Scientist: This site on bacterial adenosylmethionine decarboxylase is mostly β-sheet, with greasy side chains lying among histidines and other polar groups. How does a helical minibinder cover the first kind without leaving the second buried and unpaired?

Target sequence: MMYSPVAAMQPVKPRLGIHLIGDLYQCRGDIRYFVDRNCLRTLCLEAVHEAGLIALGDLFHQFGQAGGVTGAVVLAESHLTIHTWPEKRYVTLDVYVCNYSQDNRHKAQKLFDQLVVVFDPALPRTQCVERE

Starting binder: MPETEAQVVRRVRREFLALVRKALSKMPGGSRGGRRRKRAFFRIMLATLANILAGVREKMRAQ

Predicted starting complex, target first:
Amino acid sequence: MMYSPVAAMQPVKPRLGIHLIGDLYQCRGDIRYFVDRNCLRTLCLEAVHEAGLIALGDLFHQFGQAGGVTGAVVLAESHLTIHTWPEKRYVTLDVYVCNYSQDNRHKAQKLFDQLVVVFDPALPRTQCVERE
Amino acid sequence: MPETEAQVVRRVRREFLALVRKALSKMPGGSRGGRRRKRAFFRIMLATLANILAGVREKMRAQ
Repeated sequence: MMYSPVAAMQPVKPRLGIHLIGDLYQCRGDIRYFVDRNCLRTLCLEAVHEAGLIALGDLFHQFGQAGGVTGAVVLAESHLTIHTWPEKRYVTLDVYVCNYSQDNRHKAQKLFDQLVVVFDPALPRTQCVERE
Repeated sequence: MPETEAQVVRRVRREFLALVRKALSKMPGGSRGGRRRKRAFFRIMLATLANILAGVREKMRAQ
């Protein structure tokens, strides 16, 4: 069916987009992405570029030699946050997209999925939440 | 001398808000729609900052 009556009757209003949430347990990915600010930053910026998104800036903070990294990449109408816990092999990943376009939703999903693949969790817990 | 939690929180807050201001300056903003989008973006960035700082505090506690 080309149209759903419900979809065709949705009101036109500003949408905040989608929020992709990842709690990545038992990650088998390269330890450098957990402990090295520059390795994680490069990974995230390359993933953003490969998804067809444009980074406006980023922030990555490293907690000592083995305490993990907290990072964010700011995009025009989107952003990515990531927290790593090397000692737990655990990563939290959040991708927000603030728009109505299906193209941006696909780009956000691509970015999210690529990062999940790199961290290679044995026990991924992921969600997609729509925001109004 | 290692940074305290308060020092890390202040630095991360400062740096993140600088990124937000940079992003806002690159967004089209002269129209009513543009200003509305900037306000919505800023509100989301403040919520994101709260989540980032919660993570920072958790990591500092684990050290």

Colleague: We can compare mutants with the working design, the best one so far. Every structure and outcome here comes from computation, with no laboratory measurement behind it.

Scientist: Binder K22, in the first helix, only grazes target L56. What does K22F do?

Colleague: The predicted effect is neutral. The ring rests against L56, but that contact brings no evident advantage, so lysine stays.

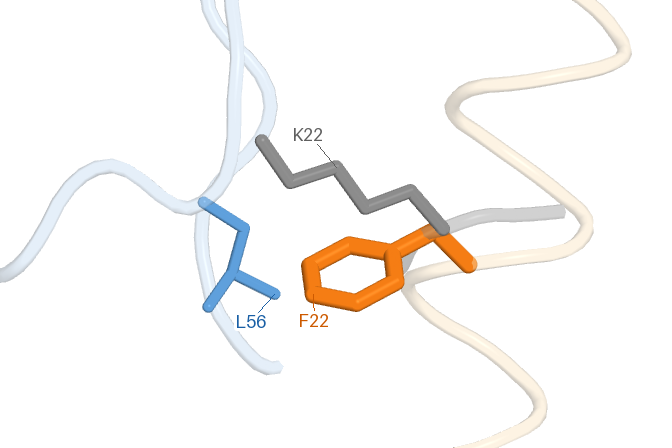
K22F beside target L56, with the old side chain gray, the new one orange and target residues blue. The close-ups each come from a single predicted structure, whose polar contacts are dashed; only those that persist from model to model count as bonds in the text.

Scientist: Binder L19, on the same helix, lies against target G57, D58 and V74. What about L19P?

Colleague: It comes out behind in the prediction, with no reliable placement on the target. Proline lacks a backbone amide hydrogen and probably distorts the helix.

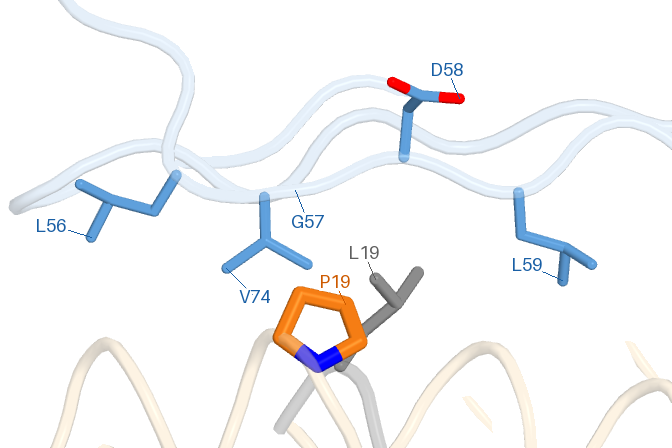
L19P near target G57, D58 and V74.

Scientist: In the binder's second helix, I52 sits on target T81. How does I52K fare?

Colleague: That is a large predicted loss, and the bound arrangement becomes uncertain. The likely cost is burying a charge where a hydrophobic side chain fits.

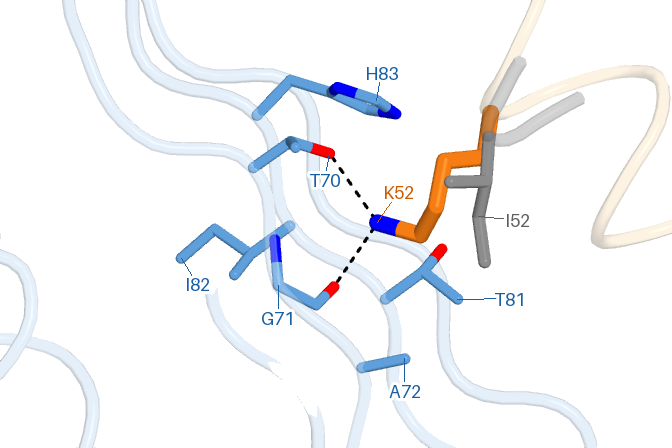
I52K among target T70, A72, T81 and H83.

Scientist: And V8S, early in the first helix, where valine touches target H61?

Colleague: The mutant ties with the start in silico. Serine hardly reaches H61, suggesting that valine's packing contributes little.

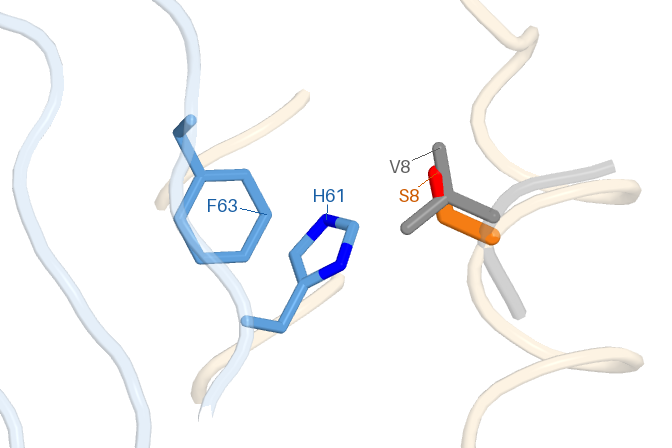
V8S beside target H61 and F63.

Scientist: Binder M45, in the second helix, leans on target H79. What happens with M45E?

Colleague: It comes out far ahead in the prediction and becomes the working design. Glutamate keeps the packing and adds a hydrogen bond to H79, whose ring plausibly favors a carboxylate partner. Elsewhere, binder K59 gains a hydrogen bond to the target's G67 backbone, while binder E15 loses contact with target L59.

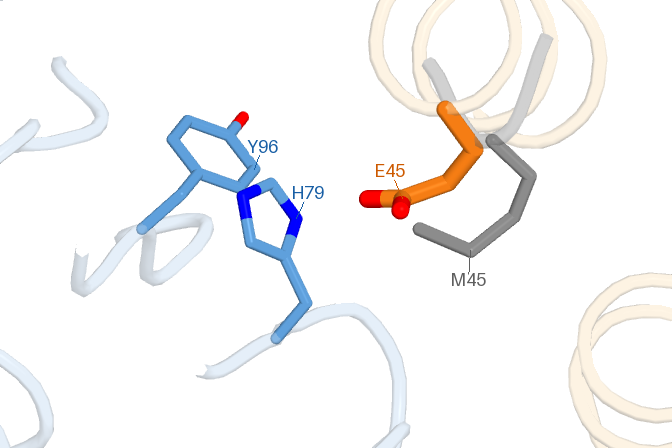
M45E beside target H79 and Y96.

Scientist: That K59, late in the second helix, lies against target F63 and W85 and hydrogen-bonds to the target's backbone at G67 and T84. What about K59F?

Colleague: It underperforms badly in silico, leaving no dependable pose. Phenylalanine's side chain cannot make those hydrogen bonds, and its rigid ring may fit poorly.

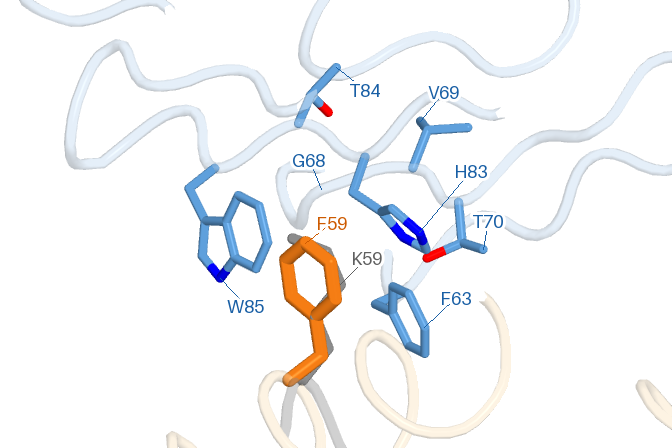
K59F among target F63, T84 and W85.

Scientist: E45K reverses the charge of the binder residue touching and hydrogen-bonding to target H79. What follows?

Colleague: The predicted effect is strongly negative. Lysine still touches H79 and hydrogen-bonds to it, so a bond alone seems insufficient, and glutamate's negative charge may be what matters. Binder M27 and F41 also lose contact with target E77, though binder E15 regains target L59.

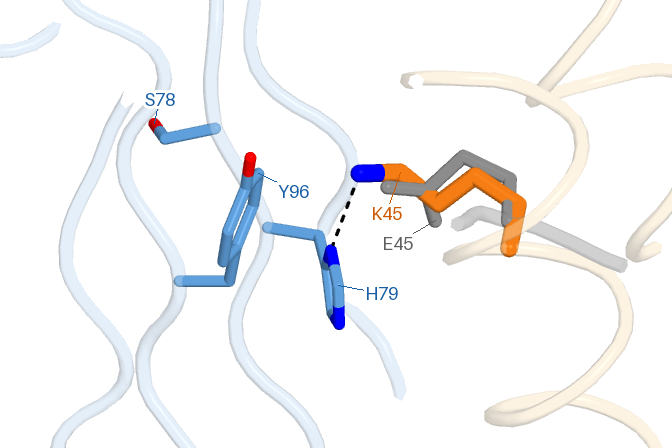
E45K near target S78, H79 and Y96.

Scientist: What about K59W, replacing the lysine that meets target F63, W85 and the nearby backbone?

Colleague: A large predicted loss results, with no trustworthy bound arrangement. Tryptophan can donate a hydrogen bond, but its bulky ring probably cannot reach the backbone as a slender chain does.

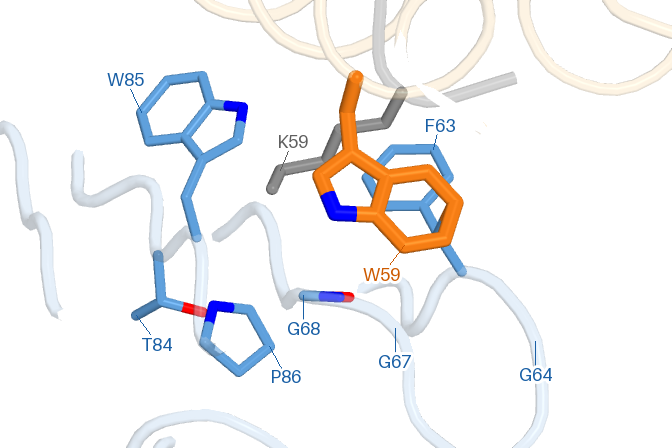
K59W among target F63, G67, T84 and W85.

Scientist: Binder R32, early in the second helix, has no lasting target contact. How does R32M do?

Colleague: It comes out level in the prediction. Methionine finds no steady partner either, and binder Q63 loses a hydrogen bond to the target's F63 backbone at no apparent cost.

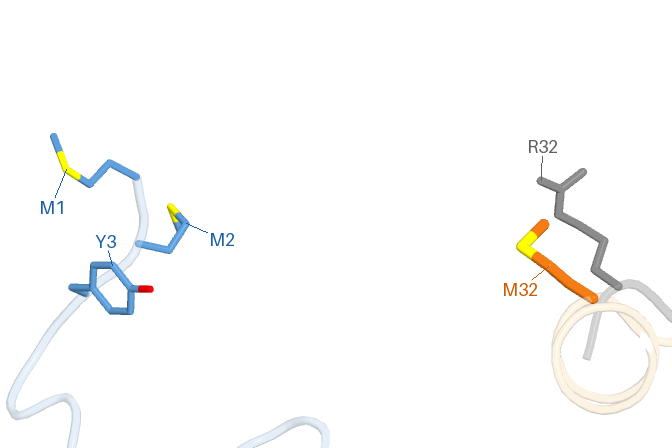
R32M with target M1, M2 and Y3.

Scientist: Midway along that helix, binder T48 rests on target H79. And T48Q?

Colleague: There is no clear predicted change. Glutamine keeps that contact and hydrogen-bonds to target T81 and the L80 backbone. Other contacts shift both ways: the binder's N51 backbone bonds to target H83, for example, while binder R11 and K22 lose their bonds to target H61 and L56. These may cancel out, and threonine stays.

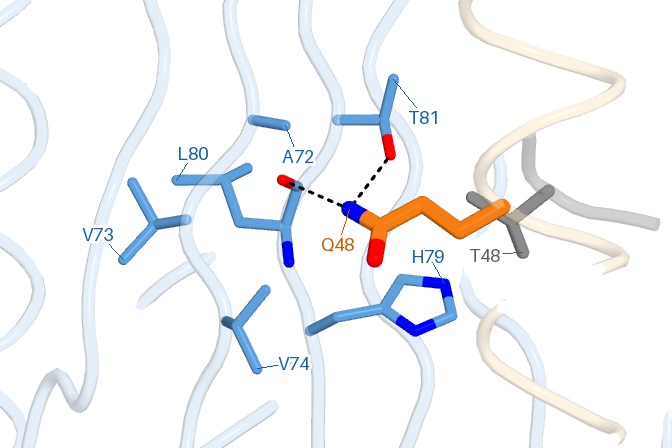
T48Q near target H79, L80 and T81.

Scientist: Binder G55, further along, just brushes target H83. What does G55V do?

Colleague: The mutant outperforms the working design in silico, so M45E+G55V goes forward. Valine nestles against target H83 and W85, probably filling space that glycine leaves empty. Binder R37 also gains contact with target C98, while binder Q63 lets go of target F63.

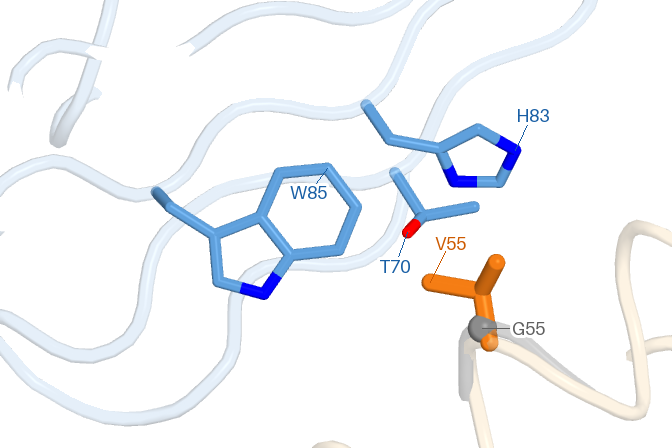
G55V near target T70, H83 and W85.

Scientist: What about L19F, at the first-helix leucine covering target G57, D58 and V74?

Colleague: The prediction is a draw. Phenylalanine covers the same residues, so the position appears to accept a larger hydrophobe. That fits the idea that proline's trouble lies in the backbone.

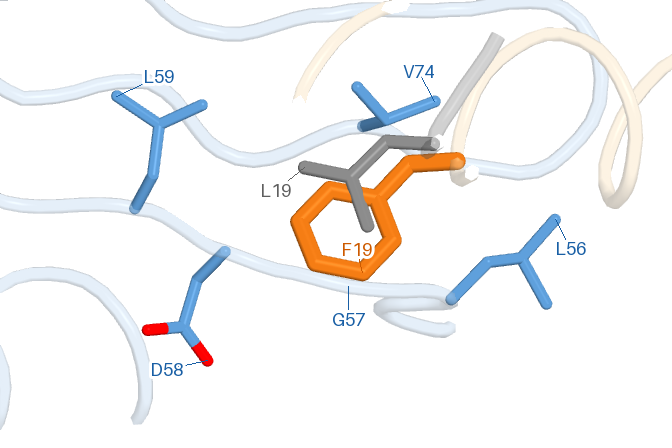
L19F beside target G57, D58 and V74.

Scientist: One turn away, binder F16 contacts target A72. How does F16M compare?

Colleague: They perform alike in silico. Methionine reaches both A72 and target V74, so a flexible hydrophobic chain can apparently stand in for the ring.

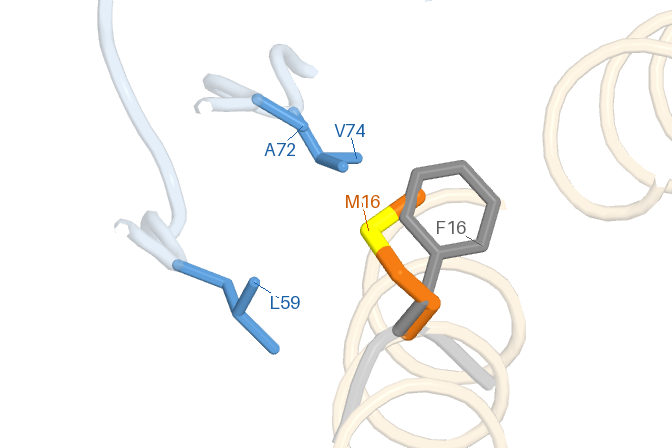
F16M near target L59, A72 and V74.

Scientist: Binder R37, in the second helix, lies along target C98 and Y100. What happens with R37S?

Colleague: The predicted effect is negligible. Serine keeps only Y100, binder F41 picks up target Y96, and binder R43 comes near the similarly charged target R131. Arginine's long reach seems dispensable here.

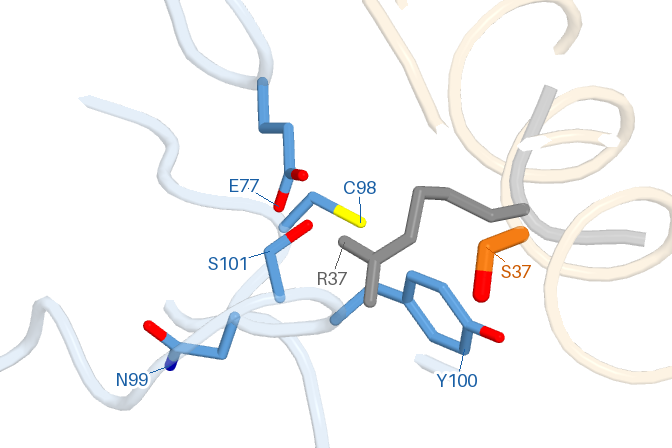
R37S near target E77, C98 and Y100.

Scientist: Binder K59 still rests on target F63 and W85, with hydrogen bonds to the backbone of target G67 and T84. How does K59Q fare?

Colleague: It matches the working design in silico, so lysine stays. Glutamine keeps both aromatic contacts and the bond to T84, though not the one to G67, and binder E58 gains a hydrogen bond to target W85. Set beside the phenylalanine and tryptophan mutants, this suggests that the position needs a slender hydrogen-bond donor, with the positive charge optional.

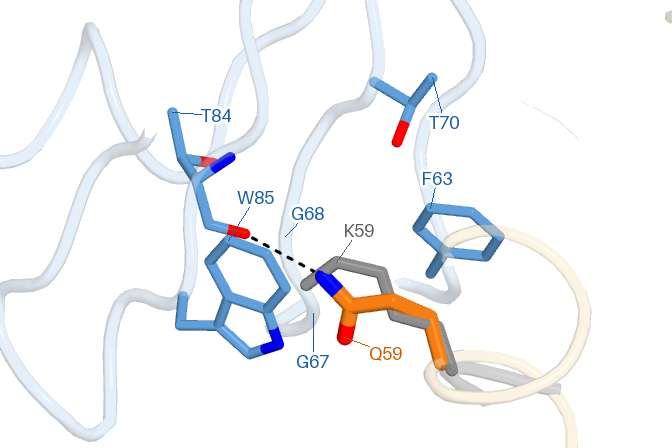
K59Q among target F63, G67, T84 and W85.

Scientist: In the working design, F41 on the second helix sits against target E77 and S78. And F41N?

Colleague: Neither comes out ahead in the prediction. Asparagine merely skims target E77, Y96 and C98, and the contacts don't explain why losing the ring costs so little.

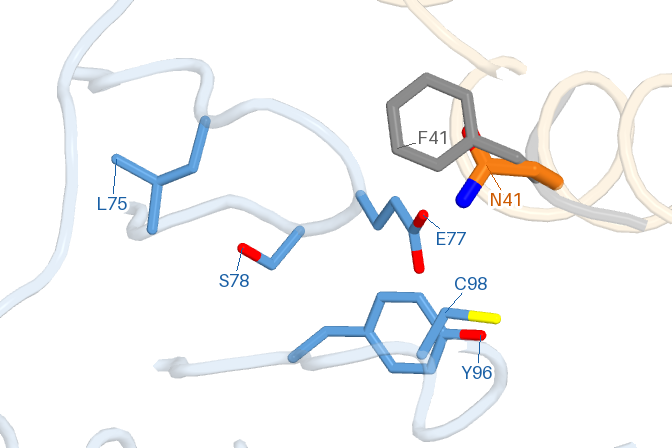
F41N among target E77, S78, Y96 and C98.

Scientist: Nearby, binder I44 touches target Y96 and R131. What does I44V change?

Colleague: Little, in silico. Valine holds both contacts, so isoleucine's extra carbon looks unnecessary. Binder P28 and F41 gain contacts with target Y100 and Y96, respectively, without evident benefit.

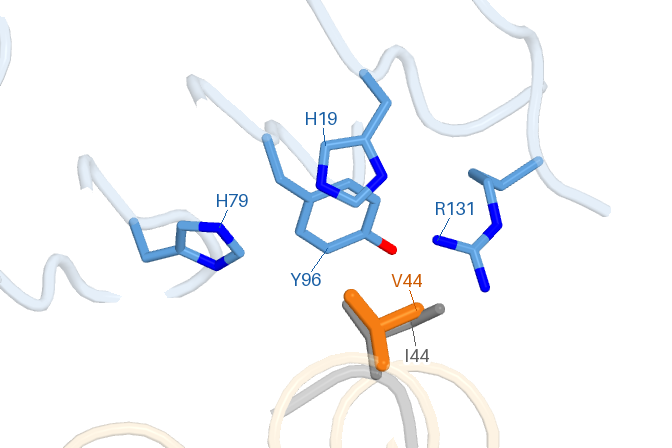
I44V near target H79, Y96 and R131.

Scientist: On the first helix, binder V12 leans against target L59. What does V12N do?

Colleague: The predicted effect is neutral. Asparagine stays against target L59, while binder R37 loses contact with target C98. This spot apparently accepts a polar side chain of roughly valine's size.

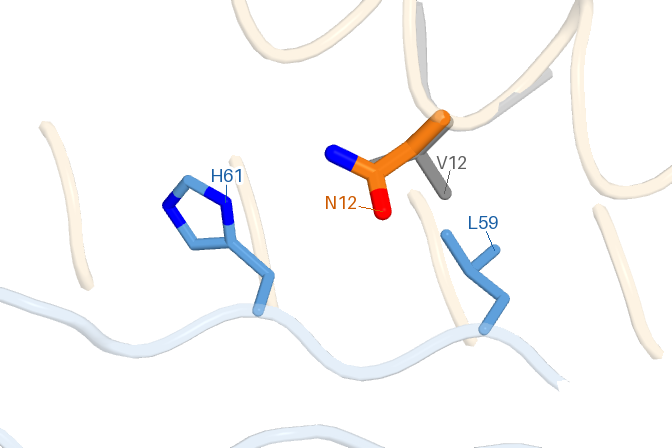
V12N beside target L59 and H61.

Scientist: Which design ranks highest overall?

Colleague: The one carrying M45E+G55V. It comes out far ahead of the start in the prediction, and its interface is modelled with confidence.

Final binder: MPETEAQVVRRVRREFLALVRKALSKMPGGSRGGRRRKRAFFRIELATLANILAVVREKMRAQ

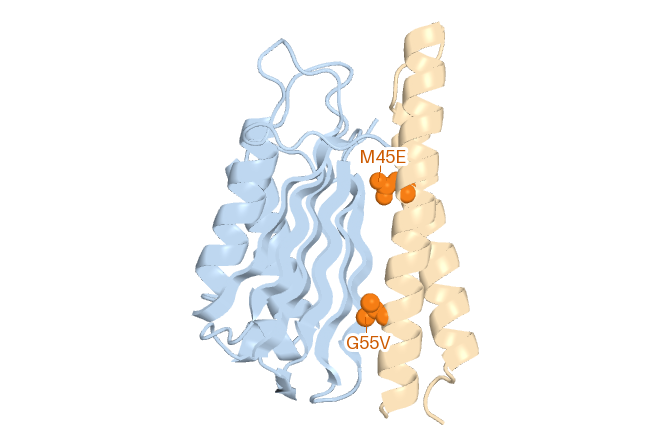
The whole final complex, with the target pale blue, the binder pale orange and the side chains from M45E+G55V as orange spheres.

Scientist: So what does this target want from a binder?

Colleague: The predictions favor two helices laid across the sheet, with the most sensitive positions on the second. There they prefer glutamate at binder position 45 to pair with target H79, hydrophobic isoleucine at 52 over target T81, and valine rather than glycine at 55 against target H83 and W85. At binder position 59 they favor a slender donor, lysine or glutamine, that lies along target F63 and W85 and reaches the T84 backbone. On the first helix, leucine or phenylalanine at 19 and phenylalanine or methionine at 16 cover the patch around target A72 and V74 about equally well.

Binder positions 8, 12, 22, 32, 37, 41, 44 and 48 each tolerate the one substitution tried, and added contacts do not necessarily bring a predicted gain. The choices to avoid in the binder, on these predictions, are proline at 19, lysine at 45 or 52, and a bulky aromatic ring at 59.